# Nanobody variants against an HTH HARE-type domain-containing protein

Target, HTH HARE-type domain-containing protein: MPKSPEPDKQSSKVTERINATALELLEKHPEGLRWSELTSMIMESNPTFHPKTVNGCIWKLINRYSDRVYKPSKGLFKLLKYK

Starting nanobody (numbered sequentially, not by an antibody scheme): EVQVVESGGGLVQPGGSLRLSCAASGFTSSFNSIYLGWYRQAPGNQHERVAIILSNGYTNYPDSVKGRFTISRDNAKNTGYLQMNSLKSEDTAVYYCAADDVKNGFNRYWGQGTQVTVSS

Predicted structure:
Amino acid sequence: MPKSPEPDKQSSKVTERINATALELLEKHPEGLRWSELTSMIMESNPTFHPKTVNGCIWKLINRYSDRVYKPSKGLFKLLKYK
Amino acid sequence: EVQVVESGGGLVQPGGSLRLSCAASGFTSSFNSIYLGWYRQAPGNQHERVAIILSNGYTNYPDSVKGRFTISRDNAKNTGYLQMNSLKSEDTAVYYCAADDVKNGFNRYWGQGTQVTVSS
Repeated sequence: MPKSPEPDKQSSKVTERINATALELLEKHPEGLRWSELTSMIMESNPTFHPKTVNGCIWKLINRYSDRVYKPSKGLFKLLKYK
Repeated sequence: EVQVVESGGGLVQPGGSLRLSCAASGFTSSFNSIYLGWYRQAPGNQHERVAIILSNGYTNYPDSVKGRFTISRDNAKNTGYLQMNSLKSEDTAVYYCAADDVKNGFNRYWGQGTQVTVSS
């Protein structure tokens, strides 16, 4: 009987995939994306991602990638190279 | 082969209205997983997004057009629309439809553009 399974090898890999997806989306949207747009697109691209995990990744995105991502206004994420 | 084709542009007086259409075809994904956006570019400027509509019905507009522009879609016809009311001279631009195939590698497909000119 499986316990609530030990986290499979993917827990840090899931957050890596979410972050990579967010960055790819921002690459393809030079105008930037709002929080709800980014989260909706990520979850639709891979329905196995949990919304809480996606939201957590996006919440941390600026701090984790401060050399690449900024917020030109509240709720809007954009790559610095498109500033 | 994926095709995105805009239509409905033209010359209109200030205060007038236009409705743009965006016909999208050839996607391997269901149209329900295709996100639509309208963008415009005036000479010397970068593209500005003026509307987006997501598969769940979410829409968003920048302040410059909010209340005047409305994006919509007809999934049975694989077509998106931009209703533009109360047009101003600063709305003059080439308008582009973009279709994002979120389930197929986030590929984005652009139409050729349709000119909108608002002139007294």

All structures and outcomes below were computed rather than measured, and remain plausible but unverified predictions.

## The CDR loops along target residues 21–45

The first design carried R108G in CDR3. Binder Arg108 had hydrogen-bonded to the target's Lys28 backbone and His29, rested against His29 and formed a salt bridge with Glu31. Variant R108G was predicted to behave as a severely compromised binder, so the starting design remained the incumbent, the best so far. No reliable binding geometry emerged, probably because glycine had no side chain to replace these interactions.

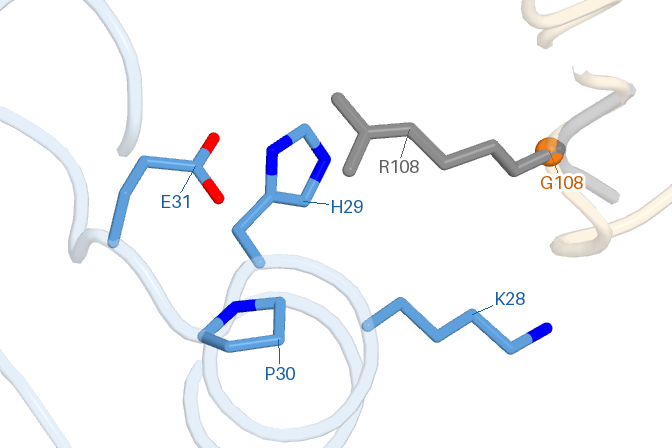
R108G is overlaid on the earlier design's pose, with the old side chain gray, the new residue orange, and target Lys28, His29 and Glu31 blue. Here and below, any dashes link polar atoms that lie close in one sampled model; the text goes by what most predictions agree on, which may be fewer bonds.

L54F and Y58F changed CDR2, where Leu54 had lain against target Glu37 and Tyr58 had contacted and hydrogen-bonded to target Ser36 and Glu37. Computationally, the binder carrying both bound very unfavorably compared with the incumbent. The complex could not be placed with confidence. Extra bulk at position 54 or a ring stripped of its hydroxyl at 58 may have contributed.

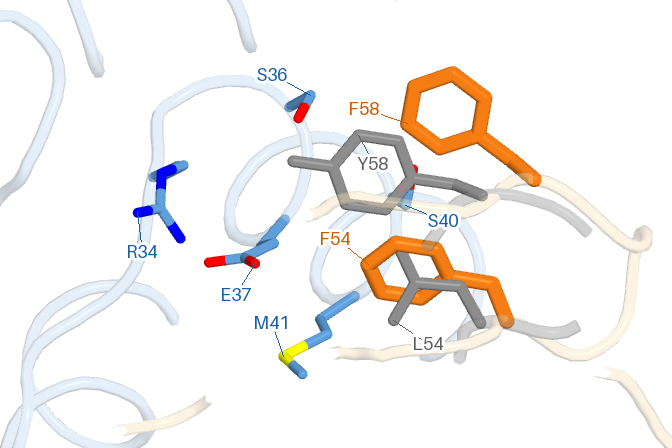
L54F and Y58F are shown with target Arg34, Ser36, Glu37, Ser40 and Met41.

Y35L in CDR1 was paired with V102H in CDR3. Tyr35 had touched target Met41 and Glu44, hydrogen-bonding to the latter, while Val102 had met target Met41, Glu44 and Ser45. Per the model, the pair probably lowered affinity sharply. The new contacts were uncertain. A larger, more polar histidine might have suited Met41 poorly, but the two effects could not be separated.

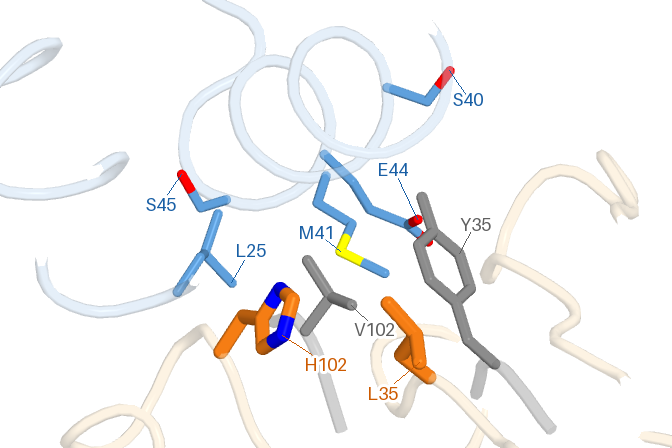
Y35L and V102H appear beside target Met41, Glu44 and Ser45.

D100T and F106Y both fell in CDR3. Asp100 had hydrogen-bonded to target His29. Phe106 had covered target Thr21, Glu24, Leu25, Lys28 and Ser45, with a backbone hydrogen bond to Lys28. This variant was modelled as a much weaker binder and had no dependable pose. Losing the carboxylate near His29 or burying a hydroxyl near Leu25 could have been responsible.

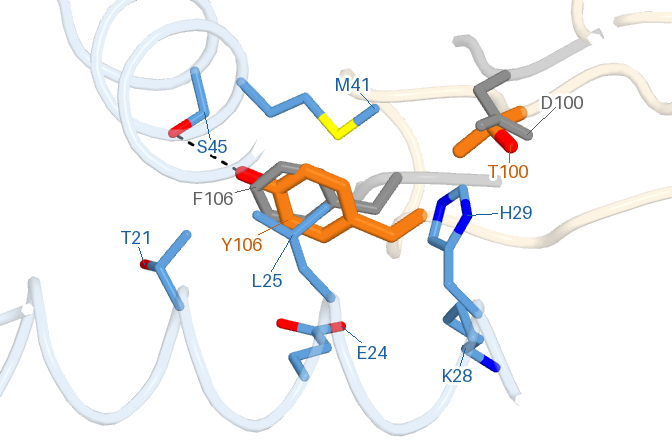
D100T and F106Y are shown with target Thr21, Glu24, Leu25, Lys28 and His29.

K103G removed a CDR3 side chain that had leaned on target Glu44. Computationally, this design bound far less favorably than the incumbent. Its position on the target was unresolved. Glycine gave up both contact surface and a positive charge beside an acidic residue, and may also have loosened the loop.

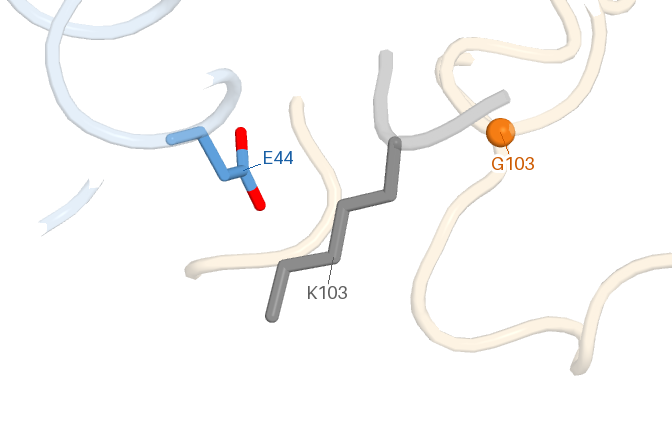
K103G is shown next to target Glu44.

L54H replaced the CDR2 leucine lying against target Glu37. Per the model, it probably left affinity unchanged, and it was not retained. His54 kept the Glu37 contact, suggesting that the site tolerated a more polar residue. Elsewhere, binder Tyr35 traded packing on target Glu44 for packing and hydrogen bonds with Ser40, while binder Arg49 lost its contact with target Glu31 and Tyr58 its hydrogen bond to target Ser36.

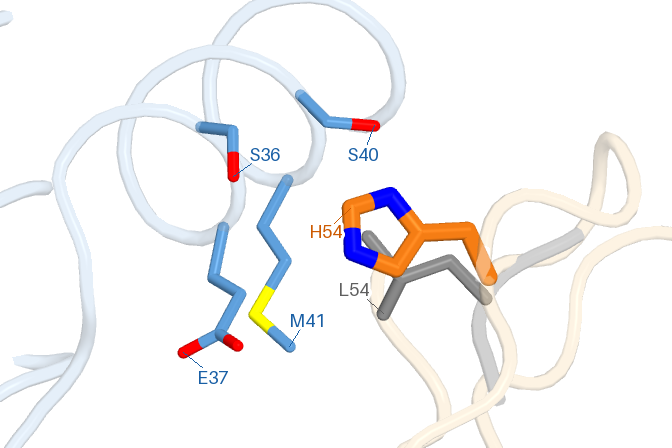
L54H appears with target Ser36, Glu37, Ser40 and Met41.

Y35H and G105Q altered the tyrosine over target Met41 and Glu44 and a CDR3 glycine whose backbone had hydrogen-bonded to target Lys28. The variant was predicted to behave as a greatly compromised binder. Without a trustworthy pose, contacts could not explain the loss or assign it to either mutation.

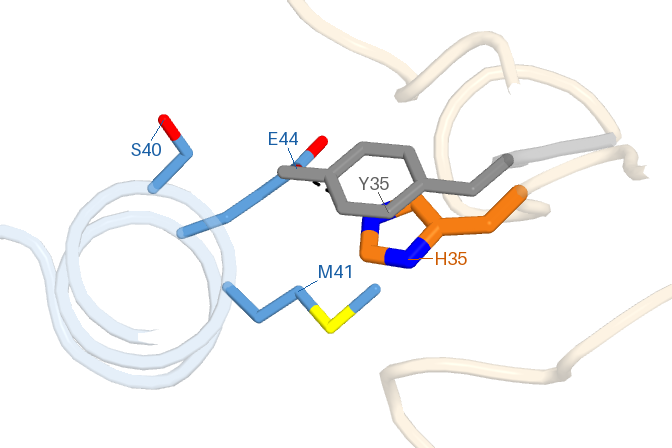
Y35H is shown with target Ser40, Met41 and Glu44.

D100E lengthened the aspartate bonded to target His29, and F106E replaced the ring covering target Thr21, Glu24 and Leu25. Computationally, the binder carrying both bound much less favorably than the incumbent. No clear arrangement emerged. A carboxylate at position 106 would plausibly be repelled by Glu24 and poorly solvated against Leu25, although Glu100 may have shared the blame.

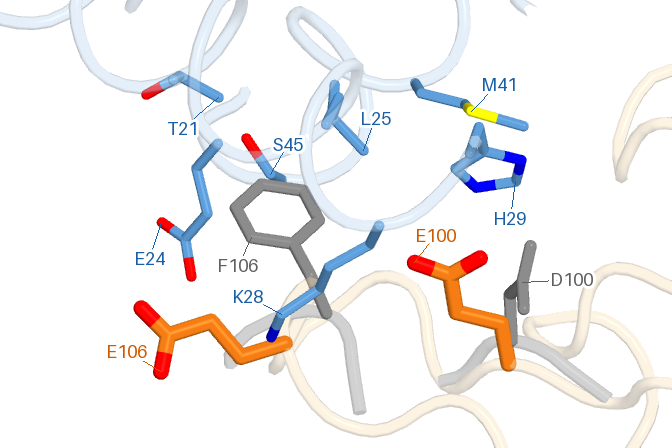
D100E and F106E are overlaid on the earlier design's pose, near target Glu24, Leu25, Lys28 and His29.

F106L exchanged the same ring, which had also reached target Lys28 and Ser45, for a smaller aliphatic side chain. Per the model, F106L probably boosted affinity, and this design became the incumbent. Leu106 still met target Thr21, Glu24 and Leu25 and kept its backbone bond to Lys28, but no longer packed against Lys28 or Ser45. Binder Lys103 gained a salt bridge to target Glu44, and Tyr35 gained hydrogen bonds to target Ser40. A compact hydrophobe may have filled the patch while letting neighboring residues settle more favorably.

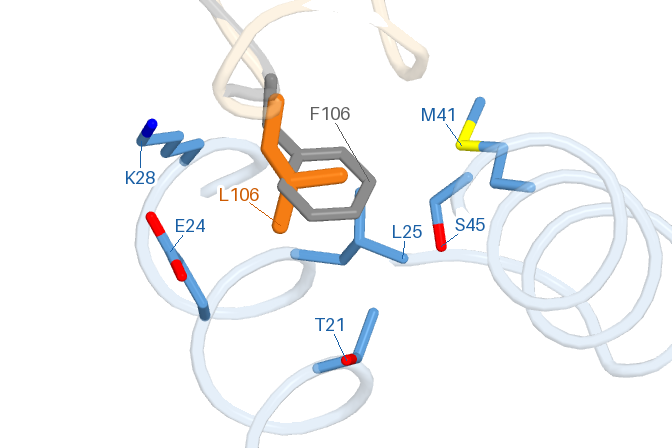
F106L is shown among target Thr21, Glu24, Leu25, Lys28 and Ser45.

## CDR1 and CDR3 around target Glu44 and Lys28

S33N and Y35F were added to CDR1 of the F106L incumbent. Ser33 had only grazed target Glu44, whereas Tyr35 had hydrogen-bonded to target Ser40 and touched Met41 and Glu44. The variant behaved in prediction as a binder equivalent to the incumbent and was not kept. Asn33 hydrogen-bonded to Glu44, and Phe35 lay against Ser40, Met41 and Glu44. Binder Asn60 and Val102 gained contacts with target Glu37 and Ser45, respectively, perhaps offsetting the loss of the Ser40 hydrogen bonds and of binder Lys103's salt bridge.

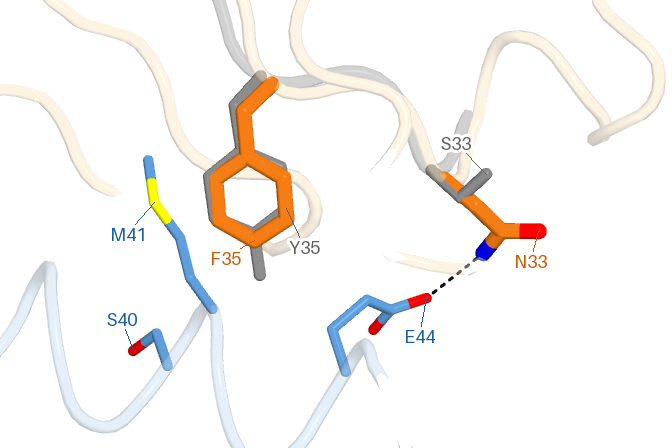
S33N and Y35F appear beside target Ser40, Met41 and Glu44.

N32S changed a CDR1 residue that had made no persistent contact with the target. Computationally, this design bound comparably to the incumbent, which stayed in place. Ser32 likewise did not engage the target, probably explaining the indifference, although binder Tyr35 lost a hydrogen bond to target Ser40.

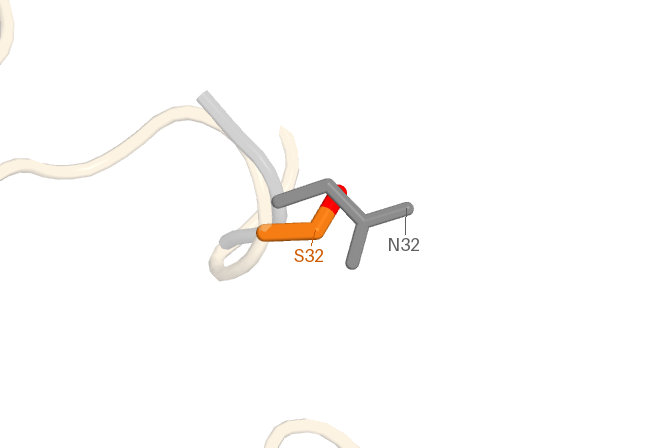
N32S is shown with no target residue close enough to draw.

N60Y in CDR2 accompanied L106H in CDR3. Asn60 had brushed target Arg34 and Glu37, and Leu106 had occupied the patch around target Leu25. Per the model, the pair probably reduced affinity greatly. The binding mode was uncertain. A polar ring may have matched the leucine's site poorly, but the bulk of Tyr60 was another possible cause.

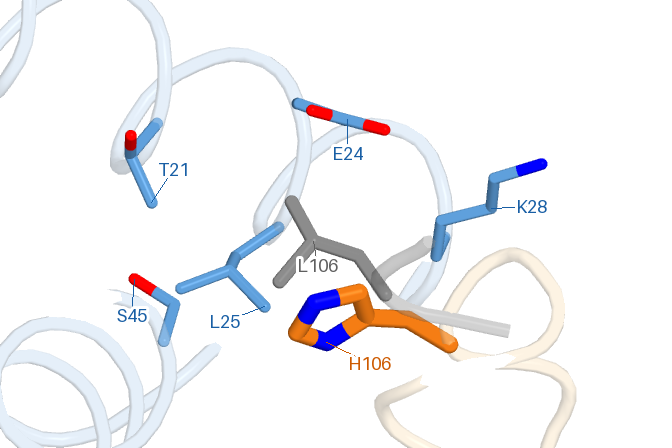
L106H is shown with target Thr21, Glu24, Leu25 and Lys28.

K103H replaced the lysine that had both rested on target Glu44 and formed a salt bridge with it. Variant K103H was predicted to behave as a compromised binder. His103 still touched Glu44 and hydrogen-bonded to it, but a mostly neutral imidazole apparently could not substitute fully for the charge pair.

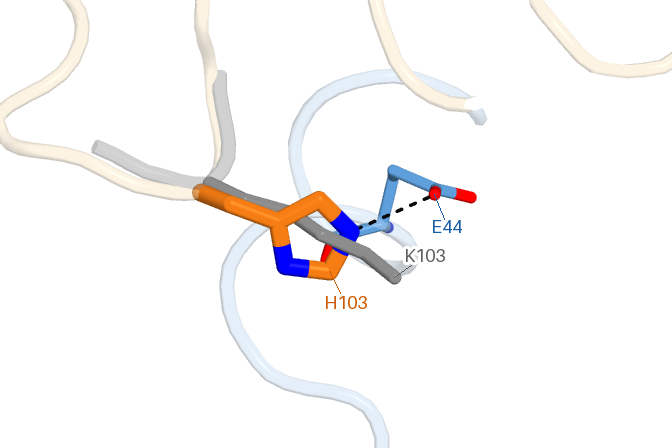
K103H appears next to target Glu44.

Y35L was next combined with L54K, changing the tyrosine that engaged target Ser40, Met41 and Glu44 and the leucine beside target Glu37. Computationally, this binder bound very unfavorably compared with the incumbent. Although lysine might in principle pair with Glu37, no credible complex formed, and the cause remained unresolved.

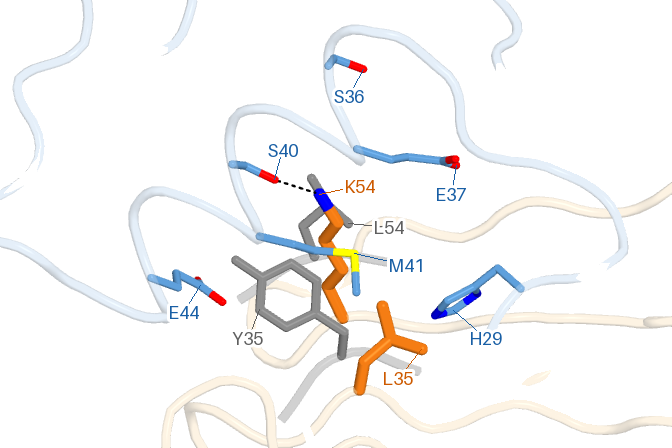
Y35L and L54K are shown with target Glu37, Ser40, Met41 and Glu44.

K103Y put an aromatic ring in place of the lysine paired with target Glu44. Per the model, K103Y probably lowered affinity. Tyr103 left Glu44 and lay against target Pro47 instead. Together with the glycine and histidine variants, this suggested that position 103 preferred a long, positively charged side chain.

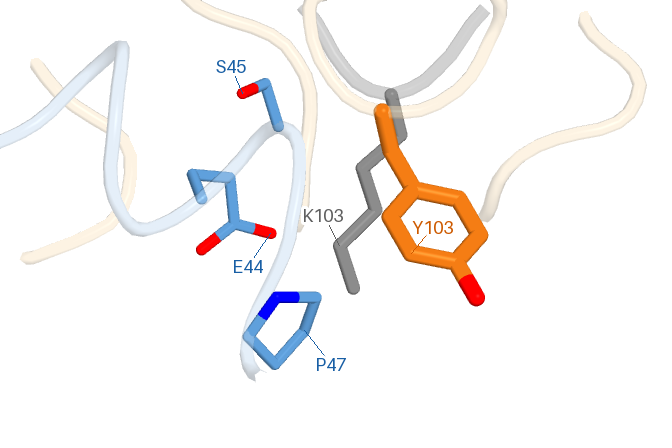
K103Y appears with target Glu44, Ser45 and Pro47.

R108T shortened the arginine that had spanned the target's Lys28 backbone, His29 and Glu31. The variant was modelled as a severely compromised binder. Thr108 made only glancing contact with Lys28 and His29. Binder Gly105 and Tyr35 also lost hydrogen bonds to target Lys28 and Ser40, respectively, and Leu54 no longer met target Glu37. As with glycine, the replacement probably lacked the reach to anchor this edge of the interface.

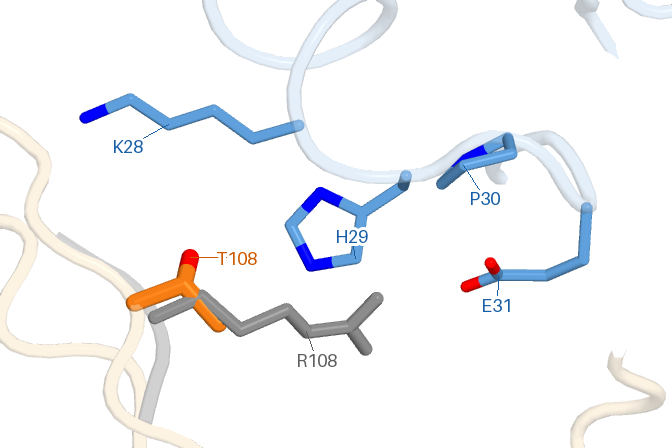
R108T is shown beside target Lys28, His29, Pro30 and Glu31.

## The target's Ser36–Ser45 helix and Lys28

Y35P placed proline in CDR1, where tyrosine had hydrogen-bonded to target Ser40 and covered Met41 and Glu44. Computationally, the binder carrying Y35P bound favorably compared with the incumbent and replaced it. Pro35 touched only Met41, and binder Val102 gained contact with target Ser45. Binder Tyr58 lost its hydrogen bond to target Ser36, and Arg108 its salt bridge to target Glu31. These contacts did not explain the gain, though a small, rigid residue may have favored a suitable backbone shape.

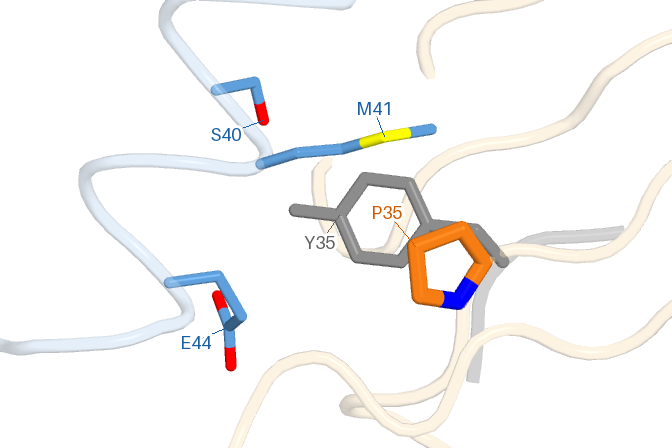
Y35P appears with target Ser40, Met41 and Glu44.

Y58G and G105K were made on top of F106L and Y35P. Tyr58 had rested on target Ser36 and Glu37 and hydrogen-bonded to Glu37, while Gly105 had bonded to target Lys28 through its backbone. Per the model, the pair probably boosted affinity, and both mutations were carried forward. Gly58 made no lasting contact, and Lys105 kept the backbone bond. Binder Ser55 now pressed against target Glu44, and Lys103 hydrogen-bonded to that residue's backbone. Removing the ring may have allowed a closer fit, or the added charge may have suited the target's glutamates, but neither mutation was tested alone.

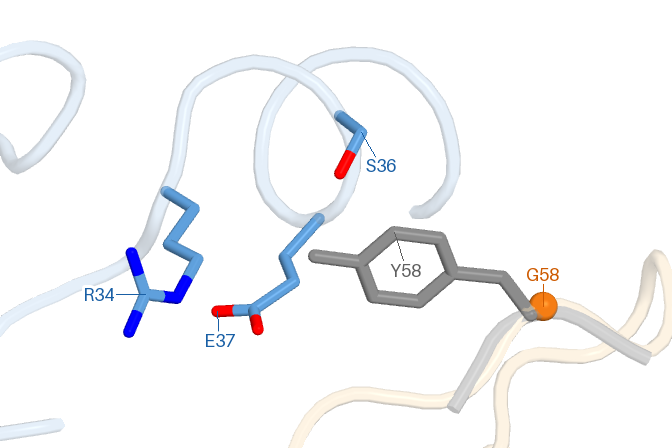
Y58G is shown with target Arg34, Ser36 and Glu37.

N107D changed a CDR3 asparagine that had only skimmed target Lys28. Variant N107D was predicted to behave as a much poorer binder than the incumbent. Asp107 formed a salt bridge with Lys28, but binder Val102 lost its contact with target Ser45, and Lys103 its bond to the target's Glu44 backbone. The new pairing may have drawn CDR3 out of a better position.

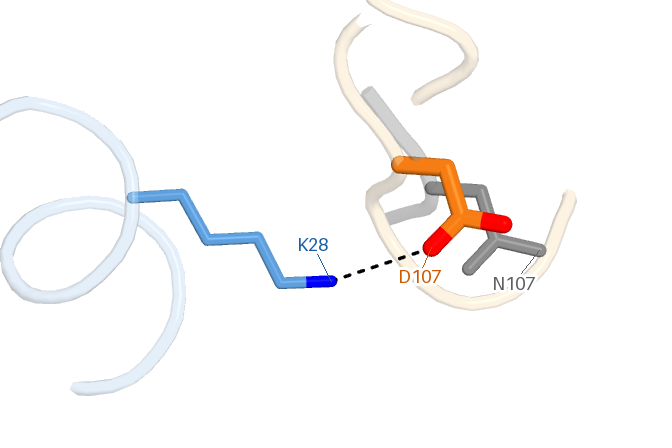
N107D appears next to target Lys28.

## The whole interface

The best design overall carried Y35P, Y58G, G105K and F106L. It was predicted to bind far better than the starting nanobody, with a confidently modelled interface.

Final sequence: EVQVVESGGGLVQPGGSLRLSCAASGFTSSFNSIPLGWYRQAPGNQHERVAIILSNGGTNYPDSVKGRFTISRDNAKNTGYLQMNSLKSEDTAVYYCAADDVKNKLNRYWGQGTQVTVSS

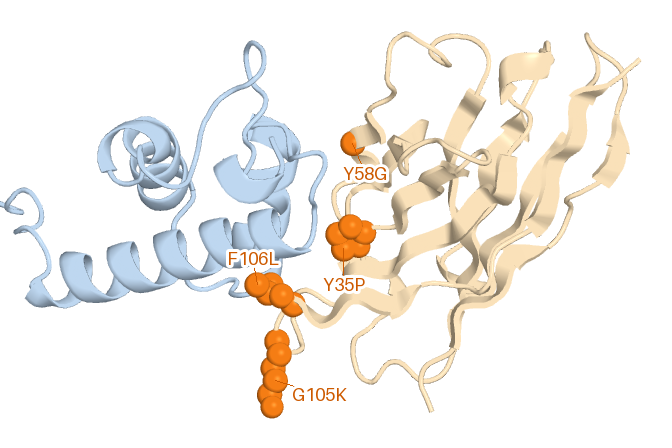
The final complex is shown with the target pale blue, the binder pale orange, and side chains that differ from the start as orange spheres.

The predictions favored an interface carried mainly by CDR3: a compact hydrophobic leucine at 106 against target Thr21, Glu24 and Leu25, lysine at 103 paired with target Glu44, and arginine at 108 reaching target His29 and the Lys28 backbone. Asp100 on target His29 and Val102 on target Met41, Glu44 and Ser45 were retained, although neither was varied alone. Binder Arg49, Ile52, Leu54 and Asn60 surrounded target Glu37, and position 54 also accepted histidine. Proline was preferred to tyrosine at 35, and glycine at 58 was favored together with lysine at 105.

The predictions argued against shortening Arg108, removing the charge at 103 or placing aspartate at 107. Polar or charged residues at 106 also appeared unfavorable, though only double mutants tested them. Extra contacts alone were a poor guide to predicted affinity, which rose in designs that gave up tyrosine hydrogen bonds and fell in one that added a salt bridge.